Researcher: The target is a transcriptional activator from Actinophytocola oryzae, possibly just one domain of it, with this sequence: MARGPAQALSLVDALAMDKRLTGHHRLHAVRAHLLEMSGDTEGALAEYRLAAGLTRSLPEQRYLHTRAAALATRTRHPSWPARPGQPG

The starting design is a 92-residue minibinder: MSKKFKNLLKKLLKKDPEVFLDVALQVIMMRHAAENGEGSEKEFKEDFNDIVKLLEKNGEDKDLIKEFKKLAKKPSKKGIKKIVKYIEDILS

Predicted complex (target, then binder):
Amino acid sequence: MARGPAQALSLVDALAMDKRLTGHHRLHAVRAHLLEMSGDTEGALAEYRLAAGLTRSLPEQRYLHTRAAALATRTRHPSWPARPGQPG
Amino acid sequence: MSKKFKNLLKKLLKKDPEVFLDVALQVIMMRHAAENGEGSEKEFKEDFNDIVKLLEKNGEDKDLIKEFKKLAKKPSKKGIKKIVKYIEDILS
């Protein structure tokens, strides 16, 4: 069940359906940012990687790969906070 | 930075969503650099001037261009963060 905000990305999702923006890496990069803000780490990771593959800008590639790597580390260690007594 | 600036960004999204997304990604990258202690004042000036050039090339609102020219003359981490906040609010 999705736990993120229901409408946090509604405008970006509508832009994704705009035929002028189909395949637009900047749309995917911005969407990734909003997904990350909403806590959808796996969705954000996928969008960052997609955007990085679509751009030829080296500064953009570096940024997008850096964000993806940071999220991949967090996803790989979902319980890294060492908090005793966490309810199961 | 004013509520008028946020409204100018909203108008840009409606008129030229592709240009809005270009600006959005650029300022999000600038905020990331600022938060990580990366990027110099010179680099932020160049980034804002690139945004000005993009807006001029696309014939965008003169008041919006003027706002980005002010930022290019005196960039600040606070200003960068505020623009990103406006963009996040607009897209939410």

Where do the two meet?

Modeller: On a mostly helical surface of the target. The binder's second helix runs past target Leu21, Arg26, Leu27 and Val30 toward Pro59, Glu60 and Tyr63, while its C-terminal end lies against target Leu11, His33, Leu34 and Met37. All structures and outcomes here are computed, so any statement about binding is a prediction from a modelled interface and has not been measured.

Researcher: Each variant is compared with the incumbent, the best design so far. What happens with binder Glu18 to Phe plus Glu88 to Trp?

Modeller: That variant ranks far lower. In the starting design, Glu18 in the second helix rests on target Leu21, and Glu88 in the fifth hydrogen-bonds to target His33 and touches Met37. With both aromatics in place there is no reliable pose, so I cannot tell which is responsible.

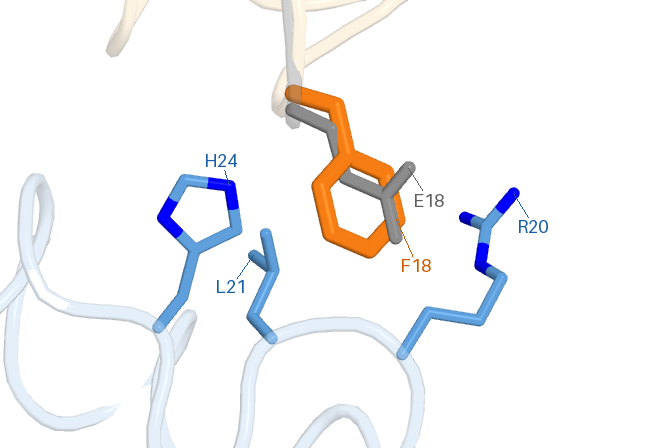
Binder Glu18 to Phe near target Arg20, Leu21 and His24, with the old side chain gray, the new one orange and target residues blue. These views use one predicted model apiece and draw its polar contacts as dashes; the text goes by what most predictions agree on, which may be fewer bonds.

Researcher: And smaller residues there, Glu18 to Asp with Glu88 to Thr?

Modeller: The pair is predicted to diminish binding. Asp18 only grazes target Leu21 and His24. Thr88 sits against target Leu34 and Met37 but lacks the hydrogen bond to His33, and binder Leu13 leaves target Leu11. Shorter reach could be costly at either position.

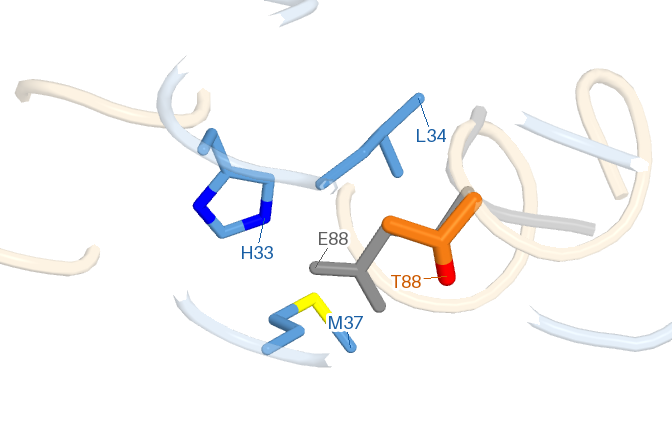
Binder Glu88 to Thr beside target His33, Leu34 and Met37.

Researcher: What about Leu13 to Met together with Met29 to Ile?

Modeller: They are predicted to be severely damaging. Leu13, in the first helix, normally touches target Leu11, while Met29, in the second, lies across target Pro59, Glu60 and Tyr63. Both edits keep hydrophobic character, yet the variant has no dependable placement, which suggests that shape matters at one or both sites.

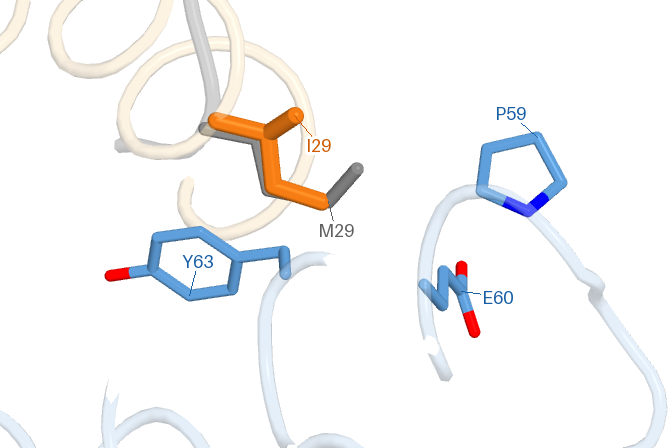
Binder Met29 to Ile with target Pro59, Glu60 and Tyr63.

Researcher: At the binder's tail, how do Leu91 to Ile and Ser92 to Met fare?

Modeller: This variant ranks lower. Leu91 nestles among target Leu11, Val12 and Leu34, whereas Ile keeps only Leu34. Where Ser92 just brushed target Ala8, Met packs against Ala8 and Met37 and makes a backbone-to-backbone hydrogen bond with Gly4. Those gains apparently fail to offset the losses, which include binder Leu13 on target Leu11.

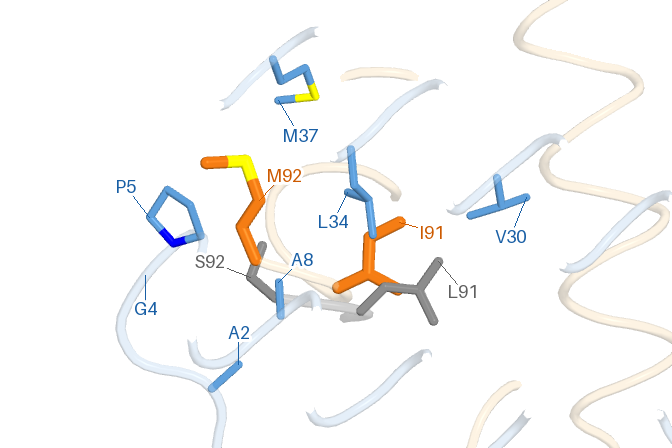
Binder Leu91 to Ile and Ser92 to Met near target Gly4, Ala8, Leu34 and Met37.

Researcher: Suppose we combine Met29 to Arg with Glu88 to Asp.

Modeller: The combination is predicted to be damaging. Arg29 holds on to target Tyr63 but gives up Pro59 and Glu60, forming no salt bridge with that glutamate. Asp88 still bonds to target His33 but misses Met37. Elsewhere, binder His32 gains a hydrogen bond to target Tyr63 and binder Pro17 reaches target Leu21, while binder Leu13 and Leu25 each lose packing.

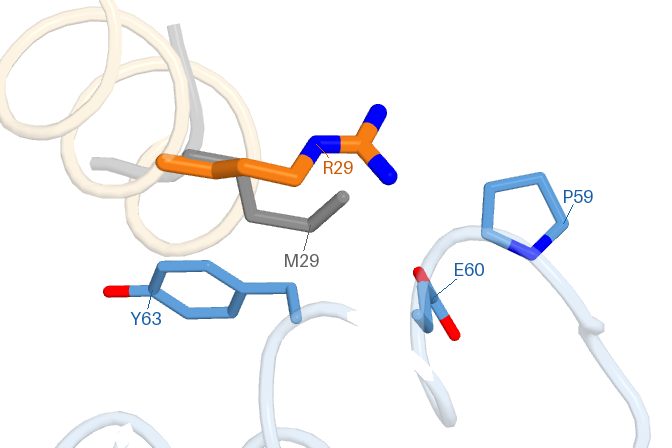
Binder Met29 to Arg alongside target Pro59, Glu60 and Tyr63.

Researcher: What does Leu91 to Val do alone?

Modeller: It ranks lower. Like Ile, Val retains target Leu34 and loses Leu11 and Val12, and binder Leu13 again comes off target Leu11. Both replacements branch right beside the backbone, so I infer that leucine's more distant fork fills this hydrophobic patch better.

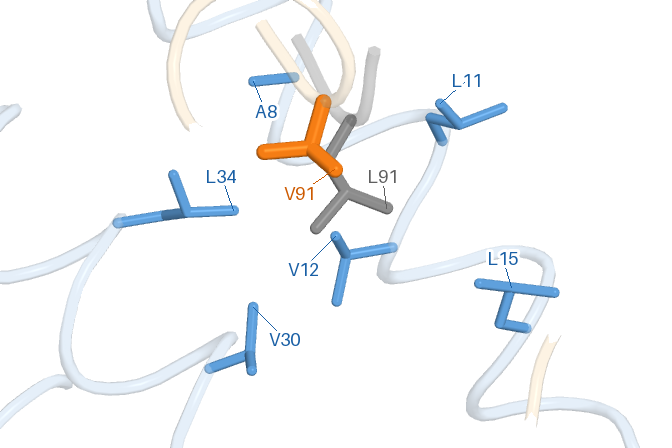
Binder Leu91 to Val among target Leu11, Val12 and Leu34.

Researcher: How about Glu18 to Gly with Met29 to Gln?

Modeller: Together they are predicted to diminish binding sharply, and no trustworthy pose emerges. Gly removes the side chain that met target Leu21 and tends to loosen helices. Gln is about as long as Met but would bring a polar amide toward target Pro59 and Tyr63. Either could be the cause.

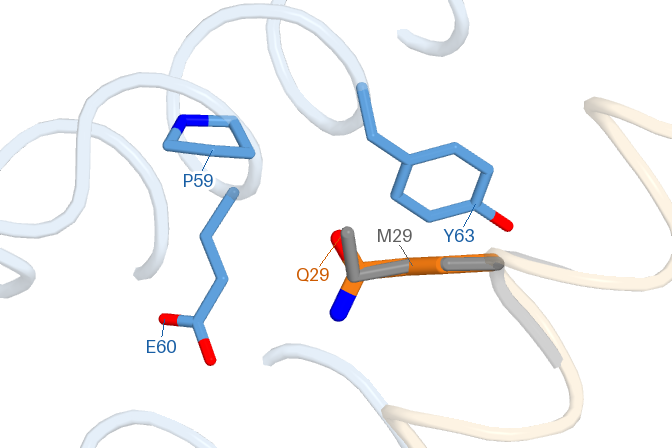
Binder Met29 to Gln with target Pro59, Glu60 and Tyr63.

Researcher: And Met29 to Val by itself?

Modeller: It ranks far lower. This edit alone leaves the complex without a credible arrangement. Spanning target Pro59, Glu60 and Tyr63 probably takes a long, flexible, nonpolar side chain, a reading consistent with the variants carrying Ile, Arg and Gln.

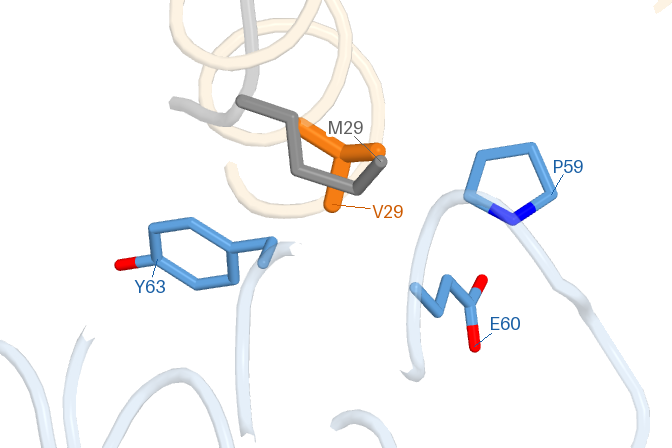
Binder Met29 to Val next to target Pro59, Glu60 and Tyr63.

Researcher: Also in the second helix, what comes of Leu21 to Ile with Arg31 to Glu?

Modeller: They are predicted to boost binding greatly, and this variant becomes the incumbent. Binder Leu21 touched target Leu27 and Val30, and Ile extends that to His24 and Arg26. Binder Asp22 gains a hydrogen bond to target His24, and binder Glu88 picks up target Leu34. Position 31 only skims target His33 as either Arg or Glu. A snugger fit around Ile21 is a plausible explanation, but the charge reversal may contribute too.

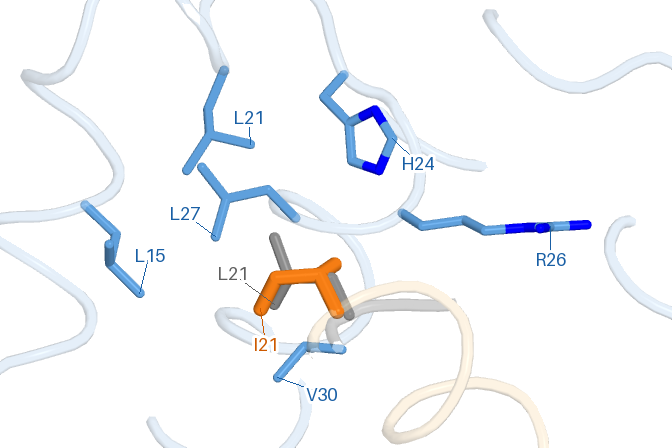
Binder Leu21 to Ile amid target His24, Arg26, Leu27 and Val30.

Researcher: With Ile21 and Glu31 carried forward, what does Glu18 to Phe do on its own?

Modeller: It is predicted to be highly damaging. The ring lies against target Arg20, Leu21 and His24, where Glu had at least Leu21, and binder Glu88 trades target Leu34 for Met37. These contacts don't explain so large a drop, though a rigid ring may suit the site poorly.

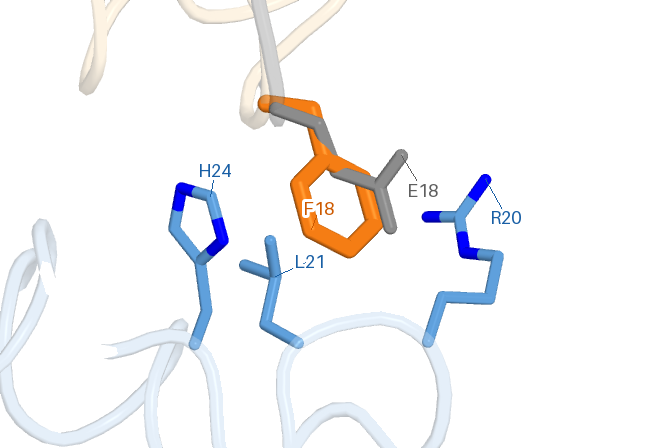
Binder Glu18 to Phe against target Arg20, Leu21 and His24.

Researcher: What about Asp47 to Ala, in the third helix?

Modeller: The edit is predicted to be tolerated, ranking about level with the incumbent, which stays. Neither side chain makes lasting contact with the target, so this charge seems dispensable.

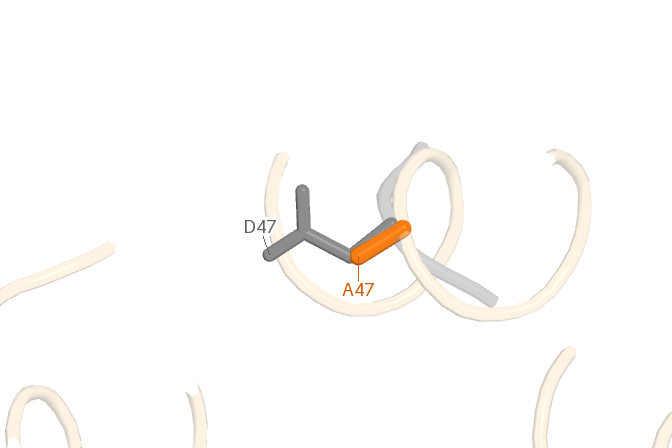
Binder Asp47 to Ala, with no target residue close enough to draw.

Researcher: And Pro17 to Asp with Lys81 to Thr?

Modeller: That variant ranks far lower and has no reliable pose. Pro17, early in the second helix, rests on target Arg20, while Lys81, in the fifth, has no stable partner on the target. I suspect the loss of proline's rigid ring, but Lys81 could matter indirectly.

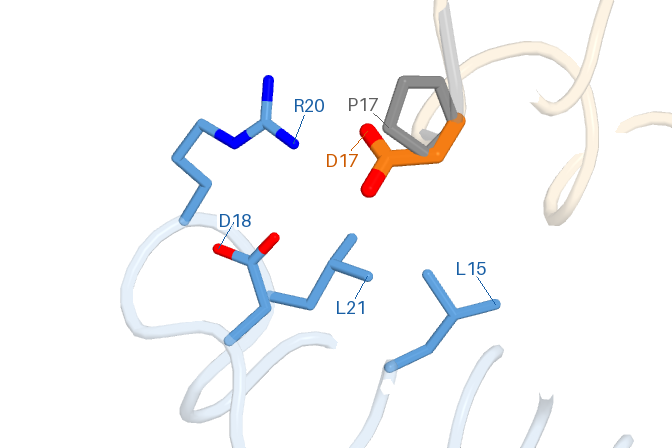
Binder Pro17 to Asp, overlaid on the incumbent's pose, near target Leu15, Asp18, Arg20 and Leu21.

Researcher: Back in the tail, how does Ile90 to Phe do?

Modeller: It is predicted to be advantageous, so Phe90 joins the incumbent. Both residues make only glancing contact with target Leu11, which leaves the gain unexplained by the interface contacts.

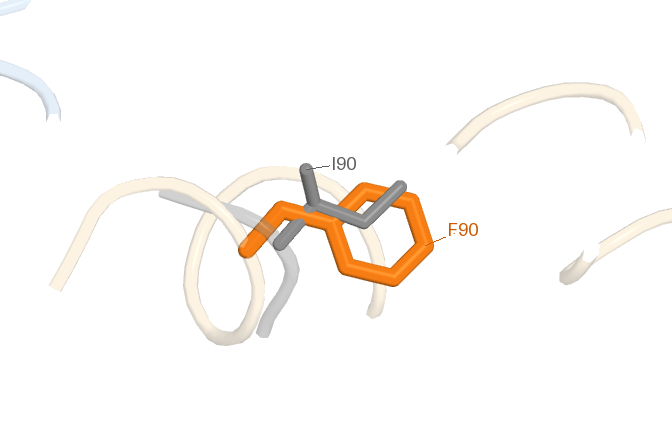
Binder Ile90 to Phe, with no target residue near enough to show.

Researcher: Then what of Glu18 to Met with Phe90 to Tyr?

Modeller: The variant ranks higher and takes over as incumbent. Glu18 was touching target Arg20 and Leu21. Met18 packs against Leu21 and His24, with a backbone hydrogen bond to the latter. Tyr90 settles onto target Gln7, Ser10 and Leu11, a partly polar surface that plausibly suits a ring bearing a hydroxyl.

Binder Lys14 and Lys15 also gain backbone hydrogen bonds to target Arg20, and binder Pro17 reaches target Asp18. Some packing is lost at binder Asp22, Ile28 and Glu88. The credit belongs to the two edits jointly.

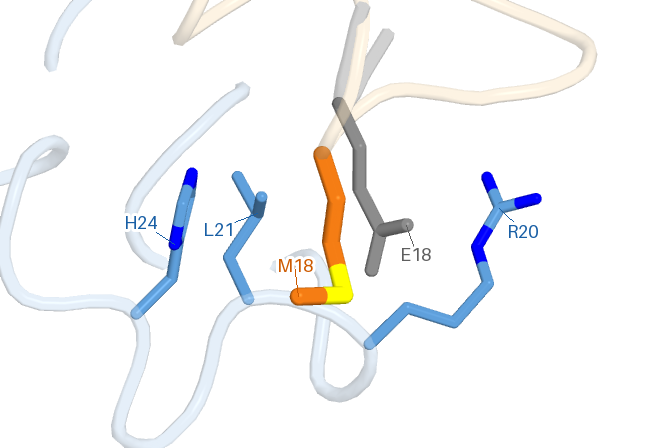
Binder Glu18 to Met beside target Arg20, Leu21 and His24.

Researcher: Keeping Met18 and Tyr90, what happens with Ile87 to Met in the fifth helix?

Modeller: It is predicted to diminish binding greatly. Ile87 lightly touches target Leu11 and Leu34, while Met makes no persistent contact and the pose shifts. Binder Leu13, Pro17 and Leu91 find new leucine partners on the target, but the backbone bonds to target Arg20 and the contact with target Asp18 vanish. Ile87 may help position the binder despite touching so little.

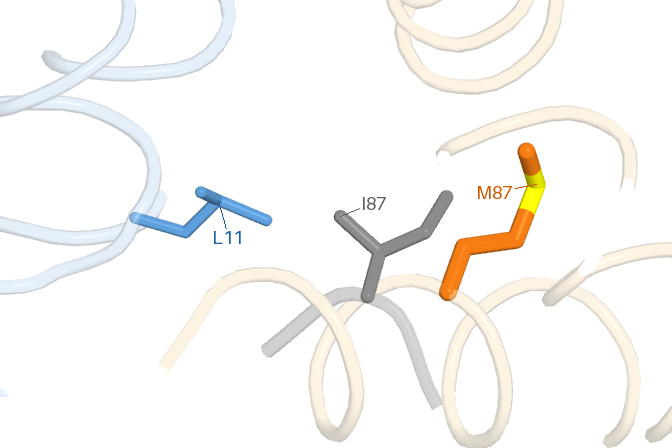
Binder Ile87 to Met near target Leu11.

Researcher: And its neighbour, Glu88 to Asp?

Modeller: That ranks far lower. In the incumbent, Glu88 hydrogen-bonds to target His33, packs against His33 and Met37, and shares a backbone bond with Ala8. Asp keeps only the bond to His33. Binder Asp22 regains packing on target Arg26, but the links to target Arg20 and Asp18 go. The charge is unchanged, so glutamate's extra methylene seems to be what counts.

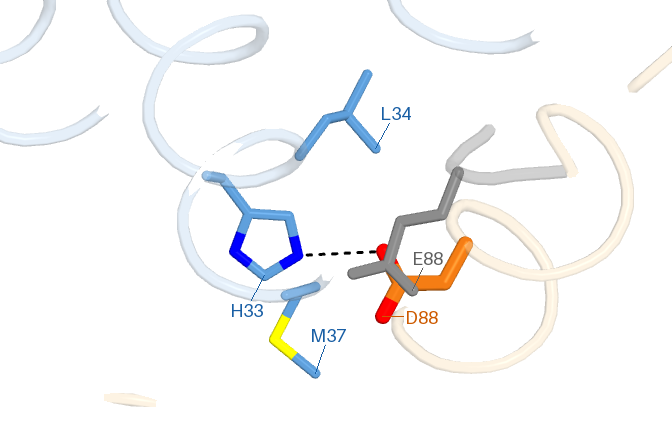
Binder Glu88 to Asp with target His33, Leu34 and Met37.

Researcher: What about Asp22 to Asn with Tyr90 to Ile?

Modeller: They are predicted to be severely damaging. Asp22 forms a salt bridge with target Arg26 and a hydrogen bond with His24, and neutral Asn cannot supply that charge. Ile90 would remove the ring lying on target Gln7, Ser10 and Leu11. With no convincing pose, the two effects cannot be separated.

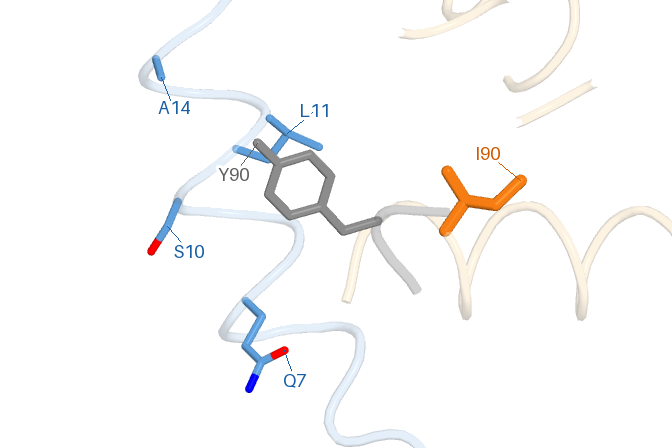
Binder Tyr90 to Ile near target Gln7, Ser10, Leu11 and Ala14.

Researcher: Which design is best overall?

Modeller: The one that differs from the start by Glu18 to Met, Leu21 to Ile, Arg31 to Glu and Ile90 to Tyr. It ranks far higher than the start, with a confidently predicted interface, and its sequence is: MSKKFKNLLKKLLKKDPMVFIDVALQVIMMEHAAENGEGSEKEFKEDFNDIVKLLEKNGEDKDLIKEFKKLAKKPSKKGIKKIVKYIEDYLS

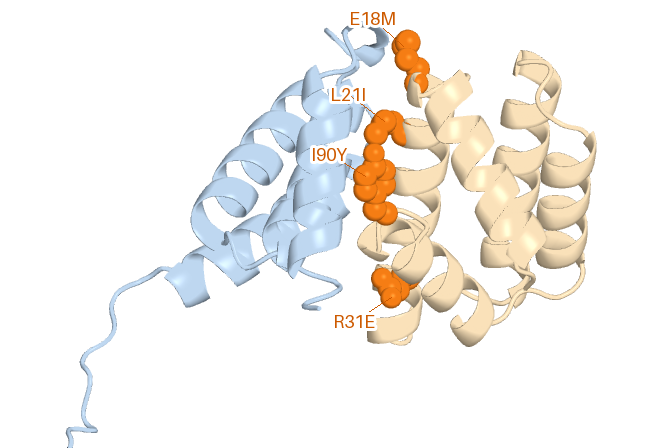
The final complex, with the target pale blue, the binder pale orange and side chains that differ from the start as orange spheres.

Researcher: So what does this target want from a binder?

Modeller: The predictions favor a second helix that lays closely fitting nonpolar side chains along the target: Met18 on Leu21 and His24, Ile21 on Leu27 and Val30, and Met29 across Pro59, Glu60 and Tyr63. Binder Pro17 and acidic Asp22, which pairs with target Arg26, look worth keeping. Near the C-terminus they favor Ile87, a full-length Glu88 for target His33 and Met37, and an aromatic at 90, with Tyr covering target Gln7, Ser10 and Leu11. The evidence for binder Pro17, Met18, Ile21, Asp22 and Tyr90 comes from paired edits, so it is less certain.

They disfavor Phe at binder position 18, Val at 29, Met at 87, Asp at 88 and, at least in the starting pose, Val at 91. Here even a chemically conservative edit can be costly, so side-chain length and branching deserve as much attention as charge and hydrophobicity.